# A minibinder against a cyanobacterial anti-sigma factor antagonist

The target is an anti-sigma factor antagonist from Cyanobacteriota, or possibly one domain of it. The site combines an exposed strand edge, neighbouring loops and a helix bearing both nonpolar residues and arginines.

Target sequence: MPGFDKVSPLRIDREIGQHCQIFRLSGIFDVFSVPTFCRVLEKSVEENPRNSILDFTDVDLIDSSSFGVLVDLCKKIQKNGGTLQIVGSPRVARVIQCLRLEQFLSLQPSVDAALRNLEKS

Starting binder, 90 residues: MIEREIQLLEIALKAADEIEKNGIKSAKEVPIAAGLNPDKEEIYDKLFDAMEKFNDTAFDNPNDKKAIKKAIKEYKKAIKEAIKELKKYL

Predicted starting complex, target first:
């Protein structure tokens, strides 16, 4: 149904695996999509507080408010004994490094790498 | 897409103005909006260099208010230049 949503939406596809849940994000992750992200992710994490993987591979744009939300979500998950890993491009990695967020956000080069990292625990 | 990138950079510039006037009193992150499109990599790399310098200054010298004010001014200039360059794509 084209034209149903005229705002450039963040799309979130959730996949539940054996020991984790994977959120595949696409489009624009910014101040206007943060409420949608928070609703989906916070509910999902509370229902399944284990390991979460956020796949940013298809995200085209990100802003400051989005990174703040990611750090807060990561802290909440860790407080409950879970993990959060972010899958992103080298550009996403550059941004995380510039913001000195690598100490709060676990970045992986692929979903497969993130899954292998979970198996080592 | 370009218009959204410019809009978000203007929001970041406004937040940087607030930091310049009132200091880094809130636990807010460095204001940023970043297109992840590699075709504009040079524009965003320059912006990220200035952002990194500001963040390093604020993190390593949190009590040096003059150094922080100088770094935020340079970051604001970098944001303005990025907006100017992005407008060429309109």
């Amino acid at each position: 149904m084209p034209g149903f949503d005229k705002v450039s939406p963040l799309r979130i596809d959730r996949e539940i695996g054996q020991h984790c849940q994977i959120f595949r994000l696409s489009g624009i992750f910014d101040v206007f999509s943060v409420p949608t992200f928070c609703r989906v992710l916070e509910k999902s994490v509370e229902e399944n507080p284990r390991n979460s993987i956020l796949d940013f591979t298809d995200v085209d744009l990100i802003d400051s408010s989005s990174f703040g939300v990611l750090v807060d979500l990561c802290k909440k998950i860790q407080k409950n004994g879970g993990t959060l890993q972010i899958v992103g491009s080298p550009r996403v990695a550059r941004v995380i490094q510039c913001l000195r967020l690598e100490q709060f956000l676990s970045l992986q080069p692929s979903v497969d790498a993130a899954l292998r990292n979970l198996e080592k625990s | 897409m370009i218009e959204r990138e410019i809009q978000l950079l203007e929001i970041a510039l406004k937040a940087a103005d607030e930091i310049e006037k009132n200091g880094i009193k809130s636990a807010k992150e460095v204001p940023i909006a970043a297109g992840l499109n590699p075709d504009k990599e040079e524009i965003y790399d320059k912006l990220f260099d200035a952002m990194e310098k500001f963040n390093d200054t604020a993190f390593d010298n949190p009590n040096d208010k003059k150094a922080i004010k100088k770094a935020i001014k340079e970051y604001k200039k970098a944001i303005k230049e990025a907006i100017k360059e992005l407008k060429k794509y309109l």

All structures and binding outcomes here are computed predictions, not measurements. Each trial makes one mutation in the parent sequence, meaning the best binder design so far.

## Helix 1 and the middle of helix 2

In the Q7L variant, predicted recognition of the target is about equal to that of the parent sequence. Q7, on binder helix 1, only grazes target F32, and leucine finds no lasting contact. The added nonpolar surface apparently goes unused, and Q7 stays.

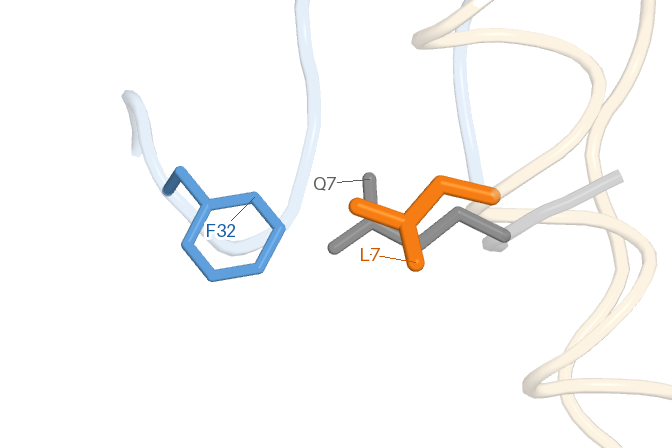
Q7L beside target F32, with the old side chain in gray, the new one in orange and target residues in blue. Here and below, any dashes link polar atoms that lie close in one sampled model; the text counts only contacts that most of the models share.

With F48L, the binder is predicted to bind the target more avidly. F48, on binder helix 2, lies against target R91, R94, V95 and C98. Leucine keeps R94 and V95, while binder I32 gains contact with target D63 and binder A34 with target V95. The smaller side chain may let the neighbouring strand settle closer. F48L is carried forward.

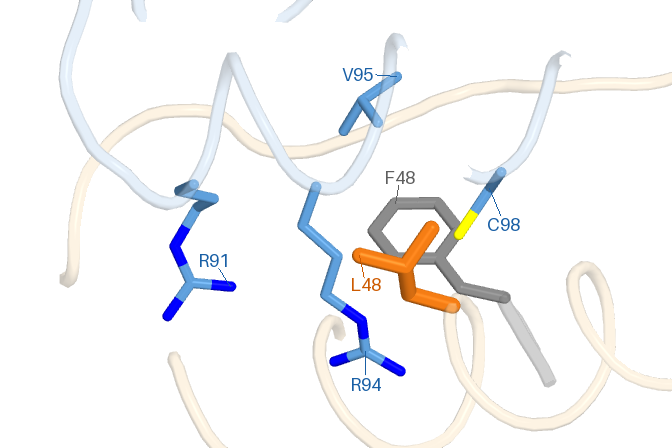
F48L with target R91, R94, V95 and C98.

If L48K were made, predicted binding would be severely compromised. Leucine rests against target R94 and V95, whereas the lysine variant cannot be placed reliably on the target. A positive charge is probably unwelcome on a nonpolar patch flanked by arginines. L48 stays.

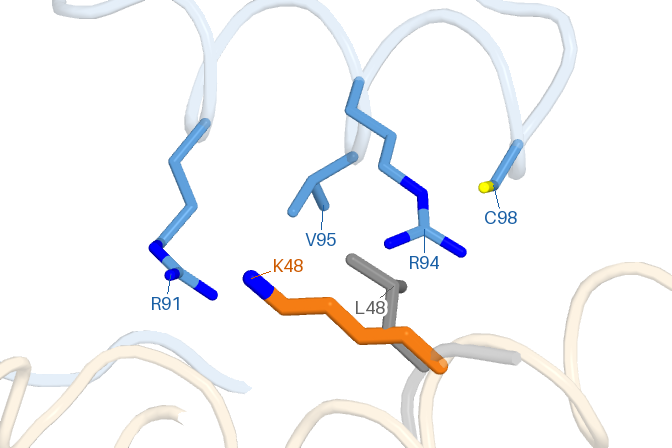
L48K laid onto the earlier design's pose, with target R91, R94, V95 and C98.

## The paired strand and the flanks of helix 2

A34V yields a much tighter binder in the prediction. Both residues pair the binder's strand with target I62 through a backbone hydrogen bond and touch target V95, but valine also reaches target R91. Elsewhere, binder M1 and R4 gain target L61, and binder A33 replaces I32 against target D63. Valine favors strand geometry and adds nonpolar bulk, either of which could help. A34V joins F48L in the parent sequence.

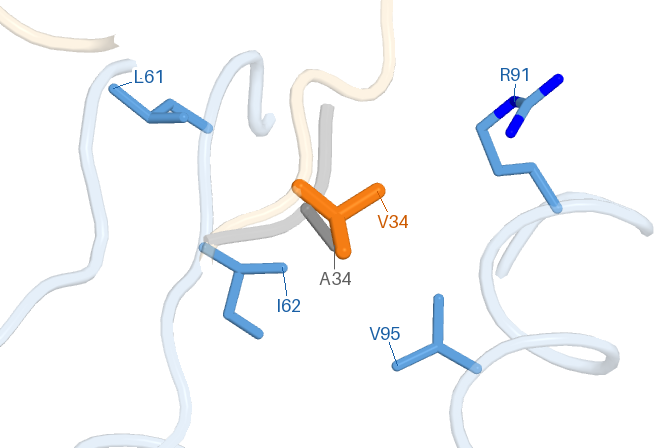
A34V with target L61, I62, R91 and V95.

As modelled, I43F renders the binder less sticky toward the target. Neither side chain at this helix 2 position holds a target contact, so the cause is probably indirect. The ring may disturb the binder's own packing, as binder A33, E41 and L48 lose nonbonded contact with target D63, R91 and C98, respectively. I43 is retained.

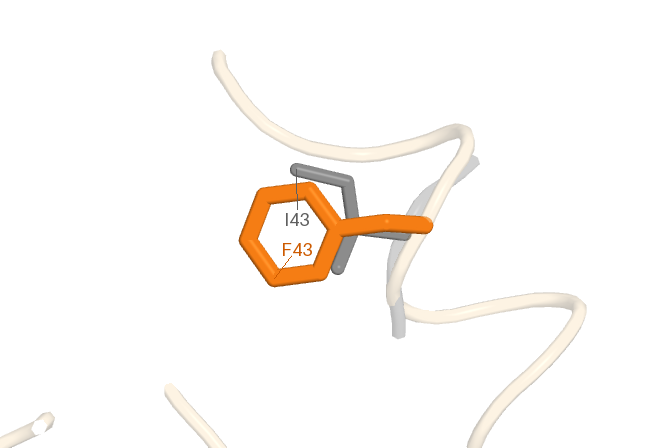
I43F, with no target residue close enough to be drawn.

In the N55Y variant, predicted recognition is far poorer than in the parent sequence. N55, on helix 2, hydrogen-bonds to the backbone of target C98; tyrosine gives this up and leans on target L99. The short amide seems to supply a well-placed polar contact that a bulky ring cannot replace. N55 stays.

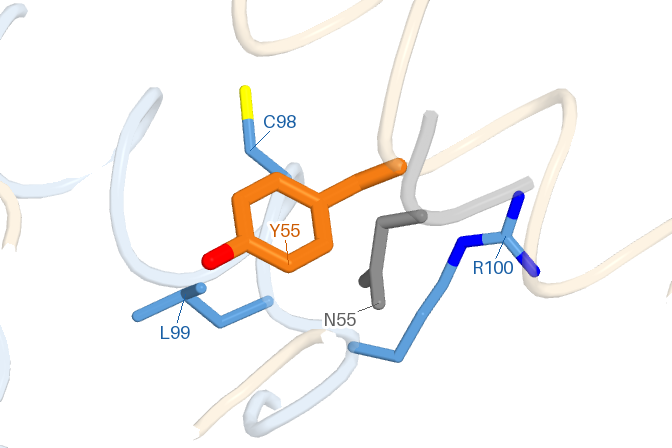
N55Y with target C98, L99 and R100.

## Around the rim of the interface

With M1F, the binder is expected to bind less avidly. Both versions of the N-terminal residue touch target I28, D60 and L61, so local contacts do not explain the decline. Farther off, binder L36 and E41 no longer nestle against target R91, although new backbone hydrogen bonds form to it. The rigid ring may shift the pose, and M1 is kept.

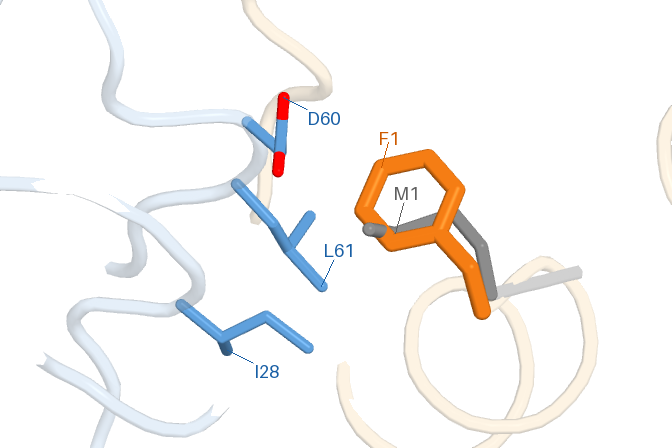
M1F with target I28, D60 and L61.

If F59Y were made, predicted binding would be essentially untouched. On helix 2, tyrosine turns a glancing contact with target R100 into a steadier one. Meanwhile, binder D45 replaces E52 in a salt bridge to target R94, and binder V30 loses its backbone hydrogen bond to target S64. These exchanges bring no net advantage, and F59 stays.

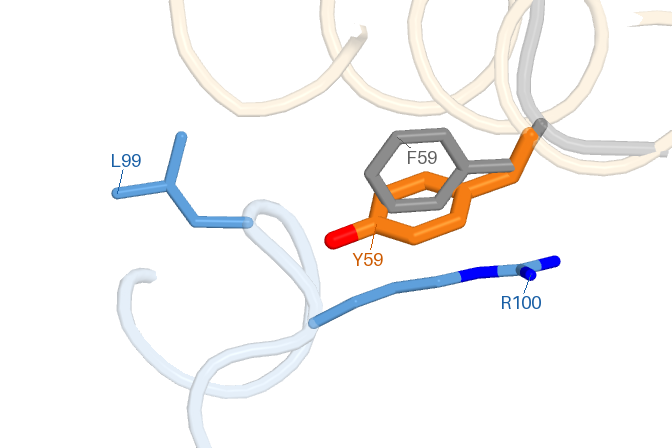
F59Y with target L99 and R100.

M51Y yields a binder computed to be about equivalent to the parent sequence. Either side chain reaches from helix 2 to cover target C98 and L99, suggesting room for a ring but no reward for it. M51 remains.

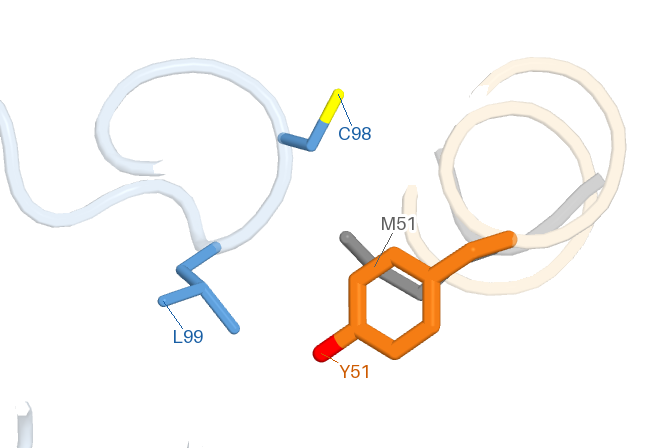
M51Y with target C98 and L99.

L36E leaves the modelled binder about as sticky as before. In the loop after the binder's strand, leucine touches target V59, D60, I62, R91 and V92. Glutamate keeps only D60, including the backbone pairing, and adds a hydrogen bond to target S89. Binder K28 also gains a salt bridge to target D72, so new polar contacts may offset the lost nonpolar ones. L36 is retained.

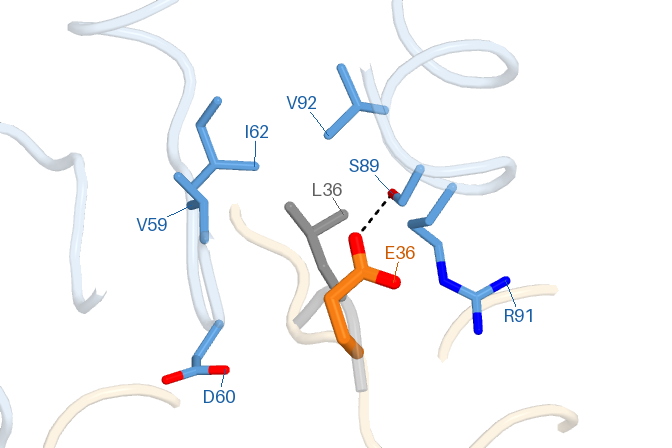
L36E with target V59, D60, I62, S89, R91 and V92.

## The contact faces of the binder's helices

In the L48F variant, predicted recognition is far poorer than in the parent sequence. Restoring phenylalanine keeps target V95 but trades target R94 and C98 for R91, and binder M51 loses target L99. The gap between leucine and phenylalanine is larger than in the earlier trial, perhaps because binder V34 now leaves less room for the ring. L48 stays.

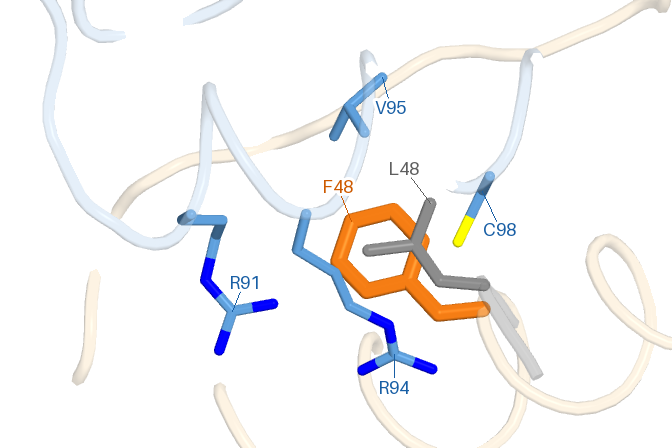
L48F with target R91, R94, V95 and C98.

With L48I, the binder is expected to bind much as before. Isoleucine keeps target R94 and V95 and exchanges target C98 for R91. Taken with the phenylalanine and lysine trials, this suggests that the position wants a medium-sized aliphatic side chain, with branching less important. The parent sequence keeps leucine.

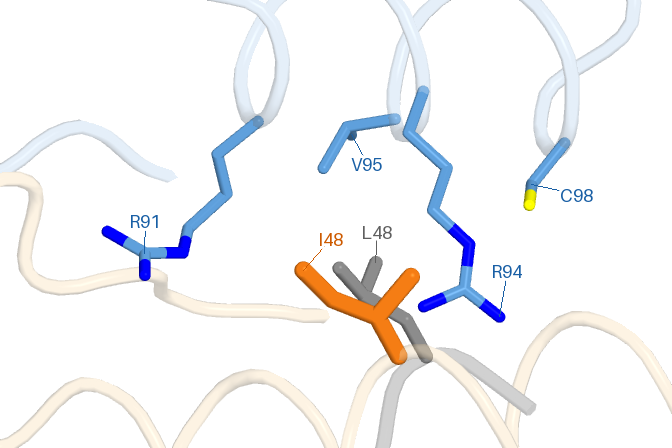
L48I with target R91, R94, V95 and C98.

If E52V were made, predicted binding would be badly compromised. E52, on helix 2, forms a salt bridge with target R94 and touches target C98; valine preserves only the latter contact. Losing the charge is a plausible cause, and valine's low helix propensity may add to it. E52 stays.

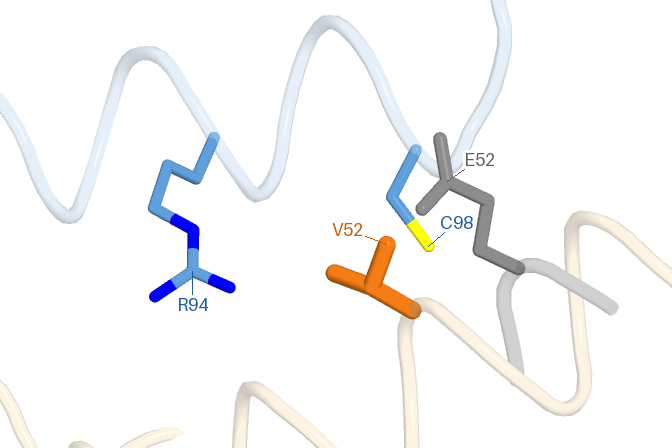
E52V with target R94 and C98.

I11V yields a looser binder in the prediction. I11 extends from helix 1 to target F32, while valine, one carbon smaller, does not hold that contact. With no other contact changing, reduced cover of the aromatic ring is the likely cause. I11 is kept.

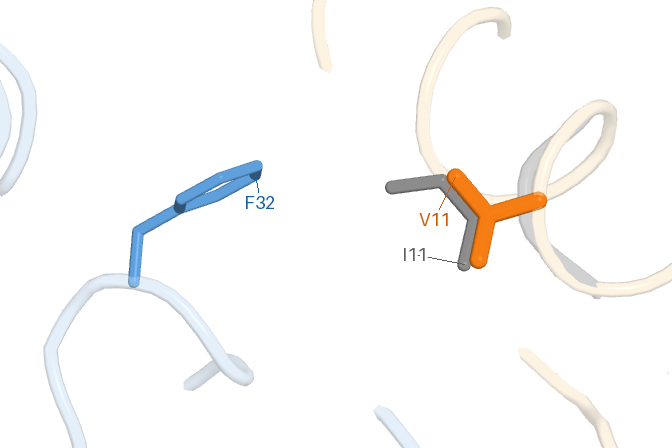
I11V with target F32.

D49S makes the modelled binder neither appreciably more nor less sticky. Its helix 2 salt bridge to target R94 becomes a hydrogen bond from serine. A neutral polar partner seems sufficient here, perhaps because binder E52 still supplies a nearby charge. D49 remains.

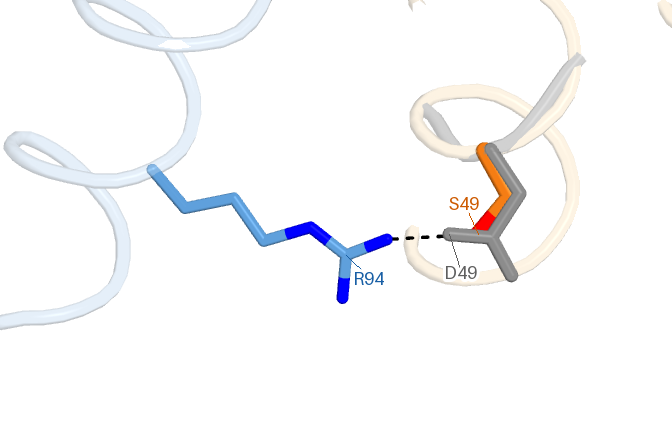
D49S with target R94.

In the E52L variant, predicted recognition is far poorer than in the parent sequence. Like valine, leucine touches target C98 but cannot pair with target R94. Leucine suits helices, so the missing carboxylate is the likelier shared cause. A new bridge from binder D45 to target R94 does not rescue it. The same switch of partners is tolerated in F59Y, however, so the lost bridge alone does not explain the result. E52 is retained.

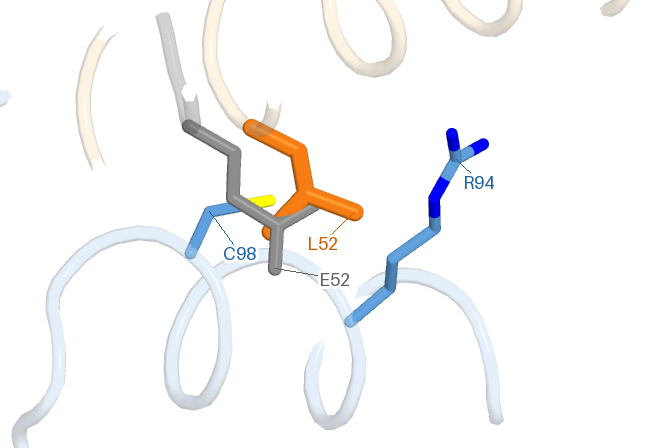
E52L with target R94 and C98.

With D45T, the binder is predicted to bind about as well as before. D45, on helix 2, forms a salt bridge with target R91, while threonine has no persistent target contact. The backbones of binder G35, N37 and D39 gain hydrogen bonds to that arginine and may compensate. D45 stays.

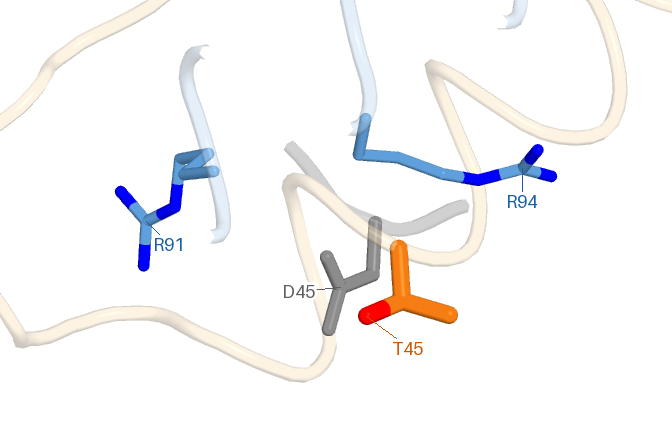
D45T with target R91 and R94.

## The interface as a whole

The best design is A34V/F48L. It is predicted to bind far better than the starting binder, and its interface is modelled with confidence.

Final sequence: MIEREIQLLEIALKAADEIEKNGIKSAKEVPIAVGLNPDKEEIYDKLLDAMEKFNDTAFDNPNDKKAIKKAIKEYKKAIKEAIKELKKYL

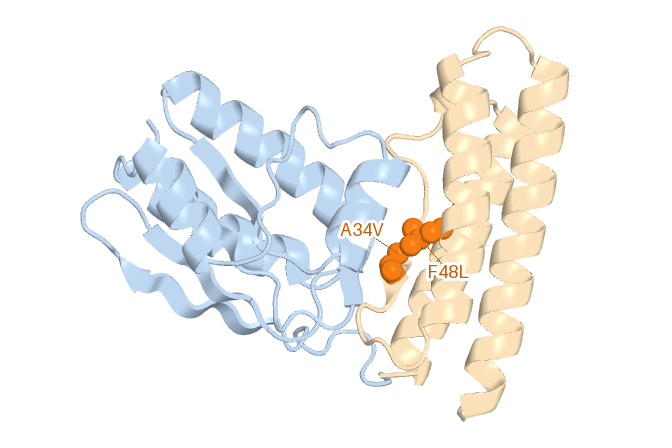
The final complex, with the target in pale blue, the binder in pale orange and the A34V/F48L side chains as orange spheres.

The predictions favor a binder that pairs its backbone at positions 32, 34 and 36 with target S64, I62 and D60, and covers target V95 with moderately sized aliphatic side chains: valine at 34 and leucine or isoleucine at 48. Around this core, they favor glutamate at 52 facing target R94, asparagine at 55 for the backbone of target C98, isoleucine at 11 to reach target F32, and methionine at 1. Binder D56 and D60 pair with target R100, though no trial tests their contribution.

Binder positions 7, 36, 45, 49, 51 and 59 each tolerate the one replacement tried, without gain. The predictions argue against lysine at 48, nonpolar replacements at 52, a smaller side chain at 11, and the aromatic rings tried at 1, 43, 48 and 55.